Mutating a minibinder against a Bifidobacterium VapC toxin

The starting design was a 94-residue minibinder that lay with its first two helices against a mostly helical surface of its target, a VapC family toxin from a type II toxin-antitoxin system of an unclassified Bifidobacterium. All structures and outcomes described here were predicted by computer, and none was tested experimentally.

Target sequence: MIILDTNVVSETFKEDPDSHVAQWLKKQQPSSLRLCSITVAELLYGLRLMPEGRKKRDLSILITRTLLKYNGRTLSFDAASANNYAAIASQRKRAGHNVSIFDTQIAGIAAANHCSIATRNTKDFEDSGLDIINPWEYEG

Starting binder sequence: KKISKEARELFQEVLEKIRKSGNDISTYEIMILVLQIIIDELKDSGDYKNAEIMKAYKKVYKAAVKEAKKTGDFEAAIEILKQIEKLIDKIAKQ

Co-folded model of the target and the binder:
Amino acid sequence: MIILDTNVVSETFKEDPDSHVAQWLKKQQPSSLRLCSITVAELLYGLRLMPEGRKKRDLSILITRTLLKYNGRTLSFDAASANNYAAIASQRKRAGHNVSIFDTQIAGIAAANHCSIATRNTKDFEDSGLDIINPWEYEG
Amino acid sequence: KKISKEARELFQEVLEKIRKSGNDISTYEIMILVLQIIIDELKDSGDYKNAEIMKAYKKVYKAAVKEAKKTGDFEAAIEILKQIEKLIDKIAKQ
């Protein structure tokens, strides 16, 4: 099972998505893909910051359809995620990495649910002990 | 059209999921997003009267969902959605 980071989901909203990302998503079984609550929060927050207009309306529909598509396949930040968060955050800090709260929360969810993470920003998950996939590097 | 085909289809899709599942709280919360889309489209089309009516329905619906989370009974929320569906249909015929 693979958690889609916010940058992967946001790529699907573009009129001209990166061809490697599009090809990688097309190869995946839809039932193997997950969102997490952190991504949902980022998408809805970004939407609320947009000025009123056609662009916001169009994106509202796309985000809402995405949330409906992943209804029942969106993972929460629970107690098991929090325990994994602490382990990953401490390990990455000892290894000299900058520890982002949002990215480490995503990593905690992934570890608790035995998921890989699909993201553009693979460096943000270095030394997490997780399998990290960069769809922008997909070559068919 | 005052309400897009896309927004009307999304409303029906979420309503159908509610009818099938009944107790999936996240589906009721997704409907709140759909109602906001419809309100924004009504405002953009200049139908401020129906936008205010729909905003009032959304407020009552949100309160009904909040109460249903406490009690486990979503009947009031579903009844409000039936009234919203009738309003959407009426607007679509104008």

On the binder's first helix, Glu6 rested on target Ile61, and Leu10 on target Thr64 and Arg65. Binder Glu13, Val14 and Lys17 gathered around target Leu68, with Glu13 also forming a salt bridge to Arg65. Binder Asp24, in the connecting loop, and Ser26 and Thr27, early in the second helix, all hydrogen-bonded to target Asn71.

Further along that helix, Ile30 met target Leu67, Leu68 and Asn71, Leu33 met target Leu44, and Ile37 met target Ser60 and Ile61. Binder Asp40 and Asp44 lay against target Arg57, with Asp44 forming a salt bridge and Asp40 sitting near the similarly charged target Glu52.

Each step made one mutation in the template, meaning the best design up to that point, and was judged against it.

Step 1. L10K, in the binder's first helix, was expected to reduce affinity sharply. Leu10 had packed against target Thr64 and Arg65, but with lysine no reliable binding pose emerged. The new contacts were therefore unknown, though a positive charge would plausibly be unwelcome in a partly buried spot beside an arginine.

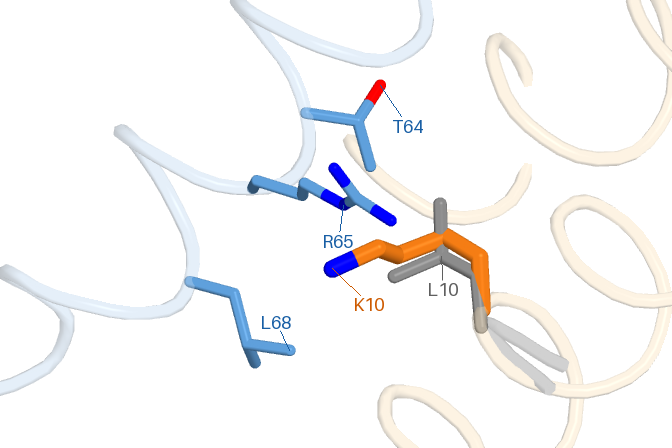
L10K near target Thr64, Arg65 and Leu68, with the old side chain in gray, the new one in orange and target residues in blue. The close-ups each come from a single predicted structure, whose polar contacts are dashed; only those that persist from model to model count as bonds in the text.

Step 2. With L10M at the same position, expected affinity stayed about level. Methionine kept leucine's contacts with target Thr64 and Arg65 and also reached Ile61, while binder Ile37 picked up target Thr64. A flexible nonpolar chain seemed an adequate substitute, but the added contacts brought no clear gain, and Leu10 remained.

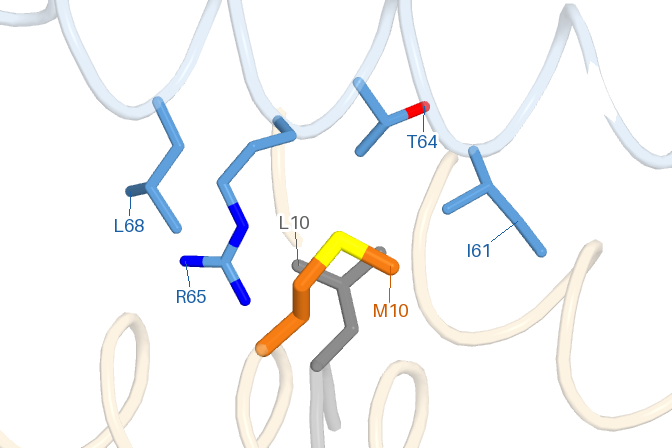
L10M with target Ile61, Thr64, Arg65 and Leu68.

Step 3. I30H, in the second helix, was expected to cause a large drop in affinity. Histidine still touched target Leu67 and Leu68 but lost isoleucine's contact with Asn71. A flat, polar ring was probably a poor partner for two leucines, which offer no side-chain hydrogen bonds to make up for the water it must shed.

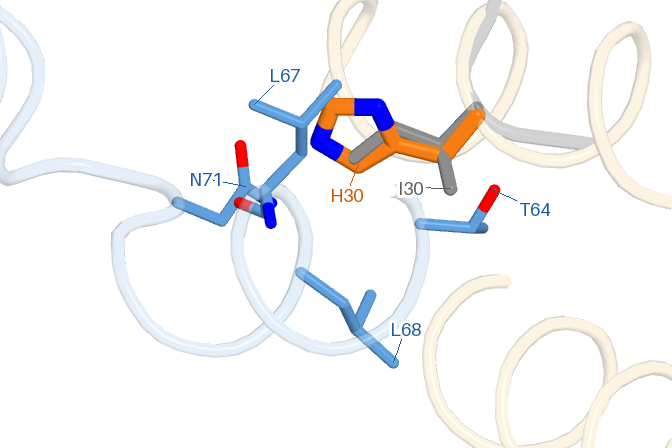
I30H with target Thr64, Leu67, Leu68 and Asn71.

Step 4. Q12K, in the first helix, made no appreciable difference to expected affinity. Neither glutamine nor lysine kept up any contact with the target, so the added charge presumably stayed in solvent. The template was unchanged.

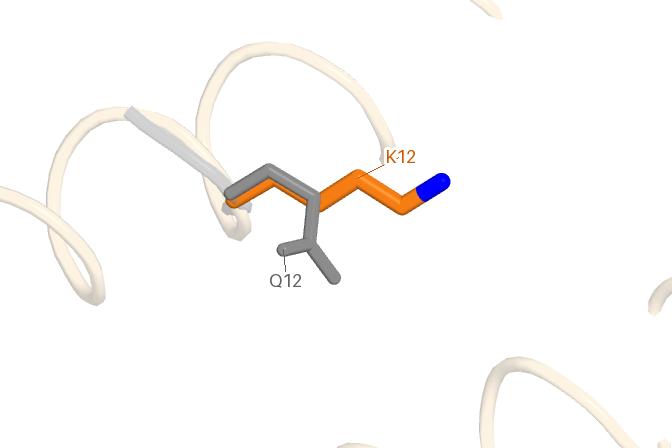
Q12K, with no target residue near enough to be shown.

Step 5. Expected affinity fell steeply with I37Y, in the second helix. Isoleucine had sat on target Ser60 and Ile61, whereas tyrosine left Ser60 and lay against Arg57 and Ile61. Binder Leu10 also came into contact with target Ile61. The larger ring may have been unable to settle where the compact isoleucine had fitted against the target helix.

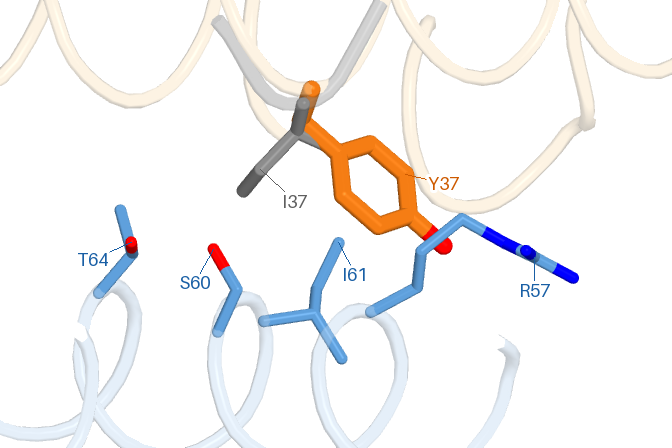
I37Y with target Arg57, Ser60, Ile61 and Thr64.

Step 6. S26D, near the start of the second helix, left expected affinity essentially unchanged. Serine had hydrogen-bonded to target Asn71, while aspartate only grazed it. That bond therefore appeared dispensable, perhaps because other binder residues also engaged Asn71. The template kept its serine.

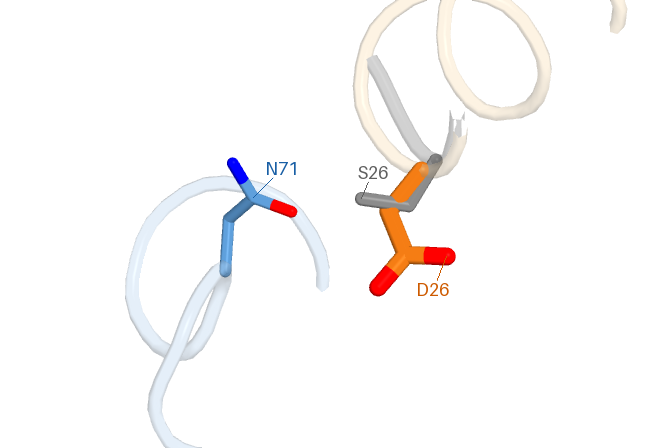
S26D beside target Asn71.

Step 7. V14A, in the first helix, was expected to enhance affinity. Alanine still packed against target Leu68, as valine had, and binder Leu10 gained a contact with target Ile61. The smaller side chain may have let the helix sit more snugly, and alanine also favors a helical backbone more than the beta-branched valine does. This design became the template.

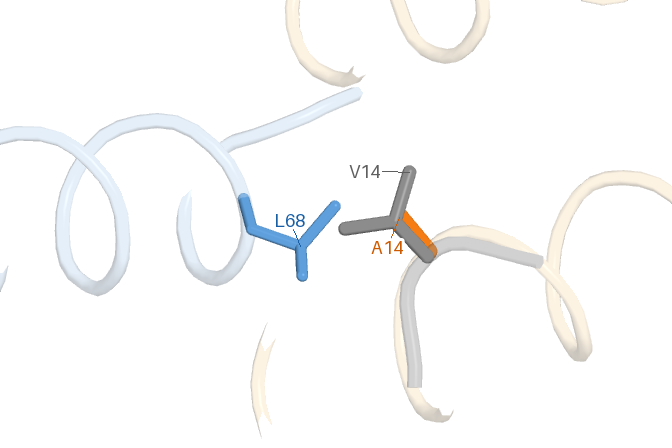
V14A beside target Leu68.

Step 8. V34G, in the second helix of the new template, was expected to reduce affinity. Both valine and glycine made only a glancing contact with target Thr64. Nearby, binder Leu33 gained a contact with Thr64, and binder Leu10 lost the one with target Ile61. Glycine's flexibility and lack of a side chain probably loosened the helix and the packing around it.

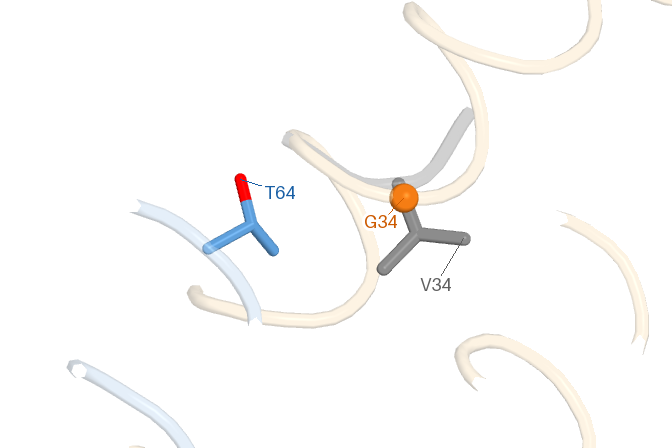
V34G near target Thr64.

Step 9. E6P, early in the first helix, had little effect on expected affinity. Proline rested on target Ile61 just as glutamate had, suggesting that this contact did not need a charge. Proline is often tolerated in the first turn of a helix, where its missing backbone hydrogen matters little. The mutation was not carried forward.

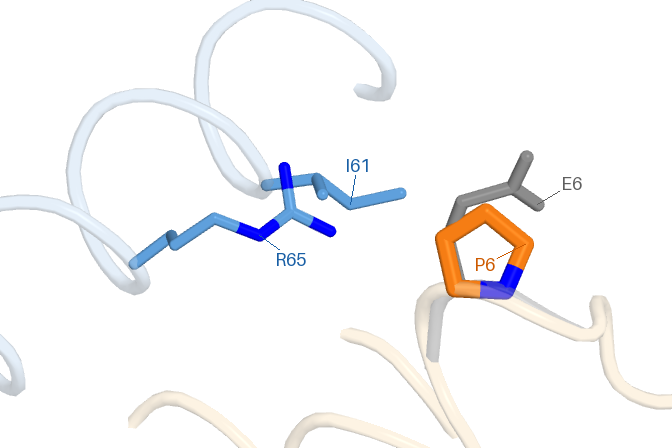
E6P with target Ile61 and Arg65.

Step 10. L10Q was expected to reduce affinity greatly. In this template leucine packed on target Ile61, Thr64 and Arg65, whereas glutamine hydrogen-bonded to the Ile61 backbone and packed on Thr64 and Leu68. Binder Ala14 and Lys17 both lost target Leu68, and binder Asp24 lost its hydrogen bond to target Asn71. Taken with the lysine and methionine results, this suggested that a nonpolar residue here held the first helix in place, and that a new hydrogen bond could not compensate.

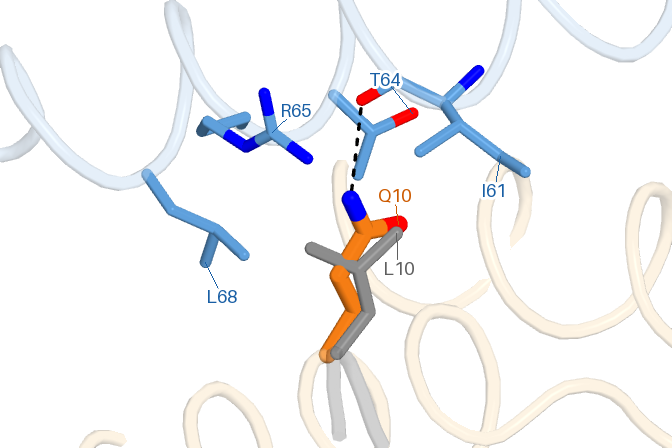
L10Q with target Ile61, Thr64, Arg65 and Leu68.

Step 11. A reduction in affinity was expected from E41V, in the second helix. Glutamate had lain against target Arg57 in the template, but valine found no lasting contact, and binder Glu6 came away from target Ile61. Valine was probably too short to reach the arginine, and it lacked a complementary charge.

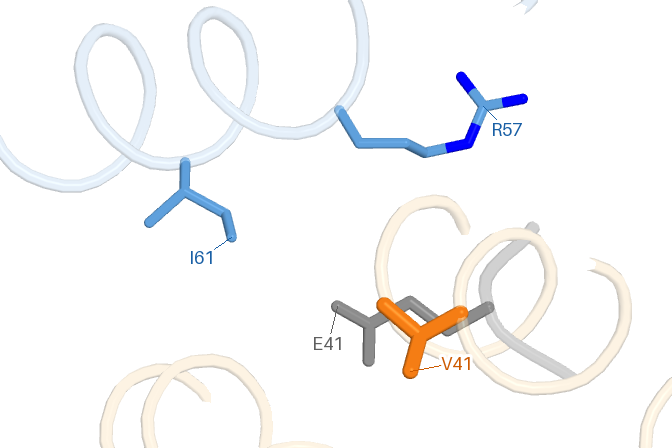
E41V with target Arg57 and Ile61.

Step 12. K17P, later in the first helix, lowered expected affinity. Lysine had packed against target Leu68, presumably through the hydrocarbon part of its chain, while proline made no stable contact. Unlike position 6, this site lay several turns into the helix, where proline would break a backbone hydrogen bond, so distortion may have added to the loss.

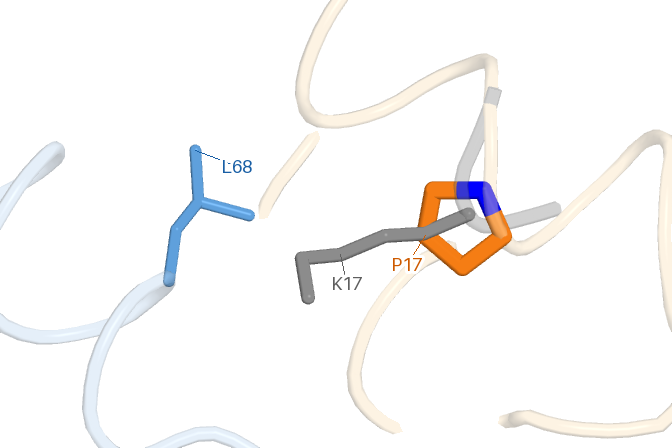
K17P near target Leu68.

Step 13. E41R was expected to reduce affinity. Where glutamate had packed on target Arg57, arginine put a positive charge next to it. The new side chain formed a salt bridge with target Asp58, and binder Asp40 no longer sat close to target Glu52, but these apparent benefits were not enough. As with valine, the loss of a negative partner for Arg57 was a likely cause, here compounded by repulsion.

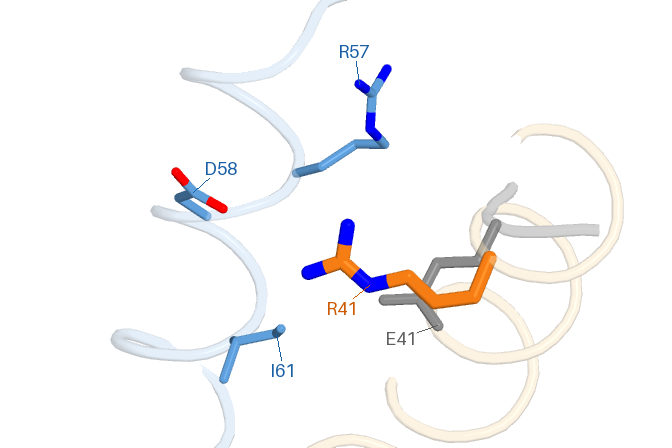
E41R with target Arg57, Asp58 and Ile61.

Step 14. With S4Y, in the loop before the first helix, expected affinity declined. Serine had only brushed target Ile61, and tyrosine made no consistent contact, while binder Glu41 gained a salt bridge with target Arg57. These contacts did not explain the result. Serine often caps the start of a helix, and that support may have been lost.

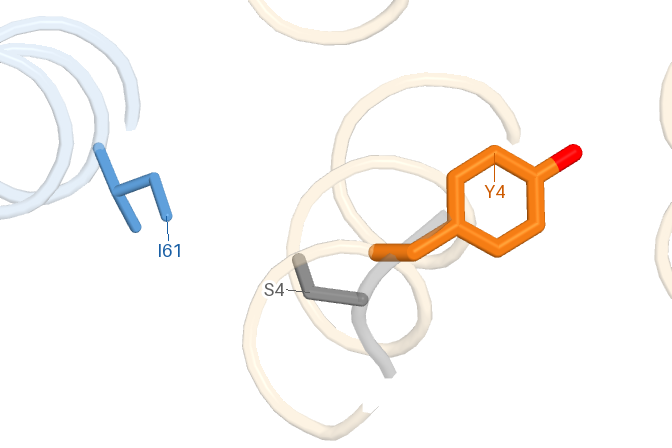
S4Y near target Ile61.

Step 15. T27L, early in the second helix, was expected to enhance affinity. Threonine's hydrogen bond to target Asn71 gave way to packing by leucine on the same residue, and binder Ile30 lost its own contact with Asn71. Leucine may have covered this spot better, and it is also a stronger helix former than threonine. The design, now carrying V14A and T27L, became the template.

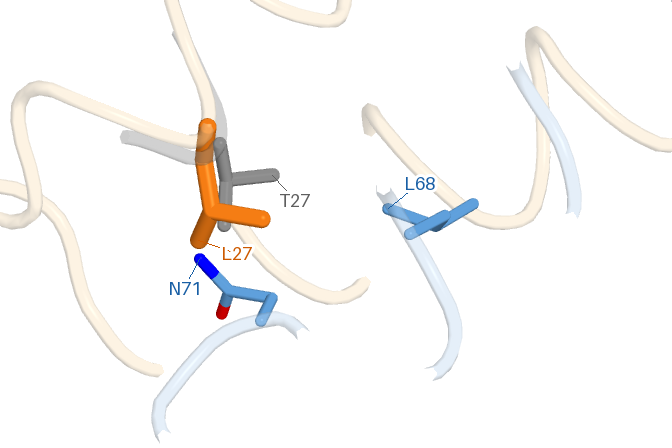
T27L with target Leu68 and Asn71.

Step 16. E6P, made this time on the template containing Leu27, left expected affinity much as it was. Proline again took over glutamate's contact with target Ile61, supporting the view that either residue could supply the modest packing there. Glu6 was retained.

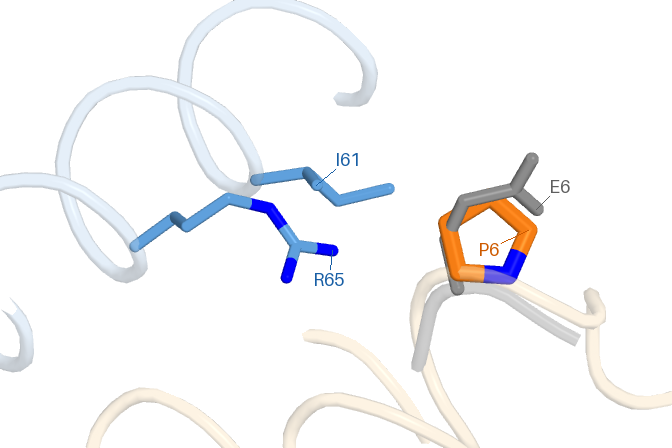
E6P in the Leu27 template, with target Ile61 and Arg65.

Step 17. Q36E, in the second helix, produced no clear shift in expected affinity. Glutamine had made no persistent contact, whereas glutamate formed a salt bridge with target Arg48. An exposed ion pair often gains little over the hydration its partners give up, which may be why this one did not help. The mutation was not adopted.

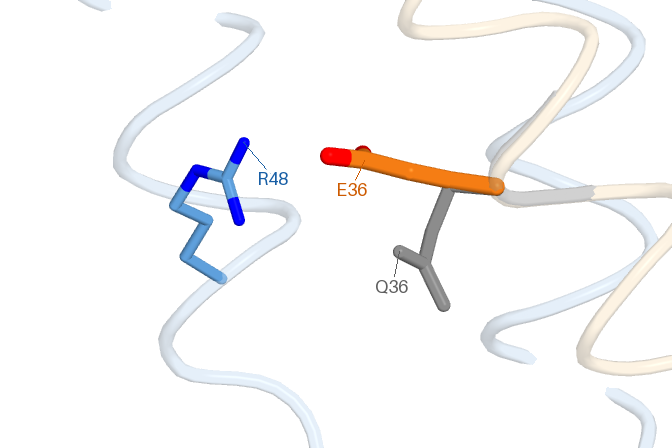
Q36E beside target Arg48.

The best design overall was the one from step 15, which differed from the start by V14A and T27L. It was expected to have higher affinity than the starting design, and its interface was predicted with confidence.

Final binder sequence: KKISKEARELFQEALEKIRKSGNDISLYEIMILVLQIIIDELKDSGDYKNAEIMKAYKKVYKAAVKEAKKTGDFEAAIEILKQIEKLIDKIAKQ

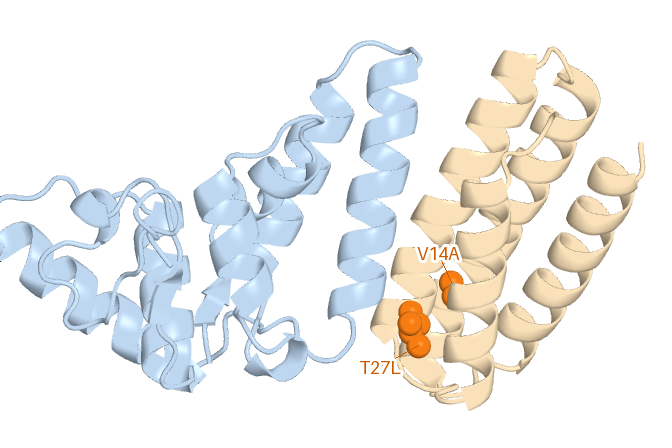
The final complex, with the target in pale blue, the binder in pale orange and the side chains that differ from the start as orange spheres.

The predictions favored a binder with well-fitted nonpolar side chains along the target helix from Ser60 to Leu68. Binder position 10, over target Ile61, Thr64 and Arg65, suited leucine or methionine. Isoleucine was preferred at position 30, against target Leu67 and Leu68, and at position 37, against target Ser60, Ile61 and Thr64, although only one alternative was tried at each. Around target Leu68, the favored arrangement was a small alanine at binder position 14 with Lys17 reaching alongside.

At one end of this patch, the predictions preferred leucine packing from binder position 27 on target Asn71 to a hydrogen bond from threonine, with binder Asp24 and Ser26 still supplying polar contacts. At the other end, they favored an acidic partner for target Arg57. Glutamate did better than valine or arginine at binder position 41, and binder Asp40 and Asp44 stayed against Arg57, though neither was varied. Binder positions 6, 12, 26 and 36 accepted the substitutions tried without an expected gain.

The largest predicted losses came from polar or charged residues at binder positions 10 and 30 and a bulky ring at 37. The predictions also disfavored a positive charge beside target Arg57, glycine or proline well inside the binding helices, and tyrosine in place of binder Ser4. Overall, they favored close nonpolar fit and sound helices over added hydrogen bonds or salt bridges.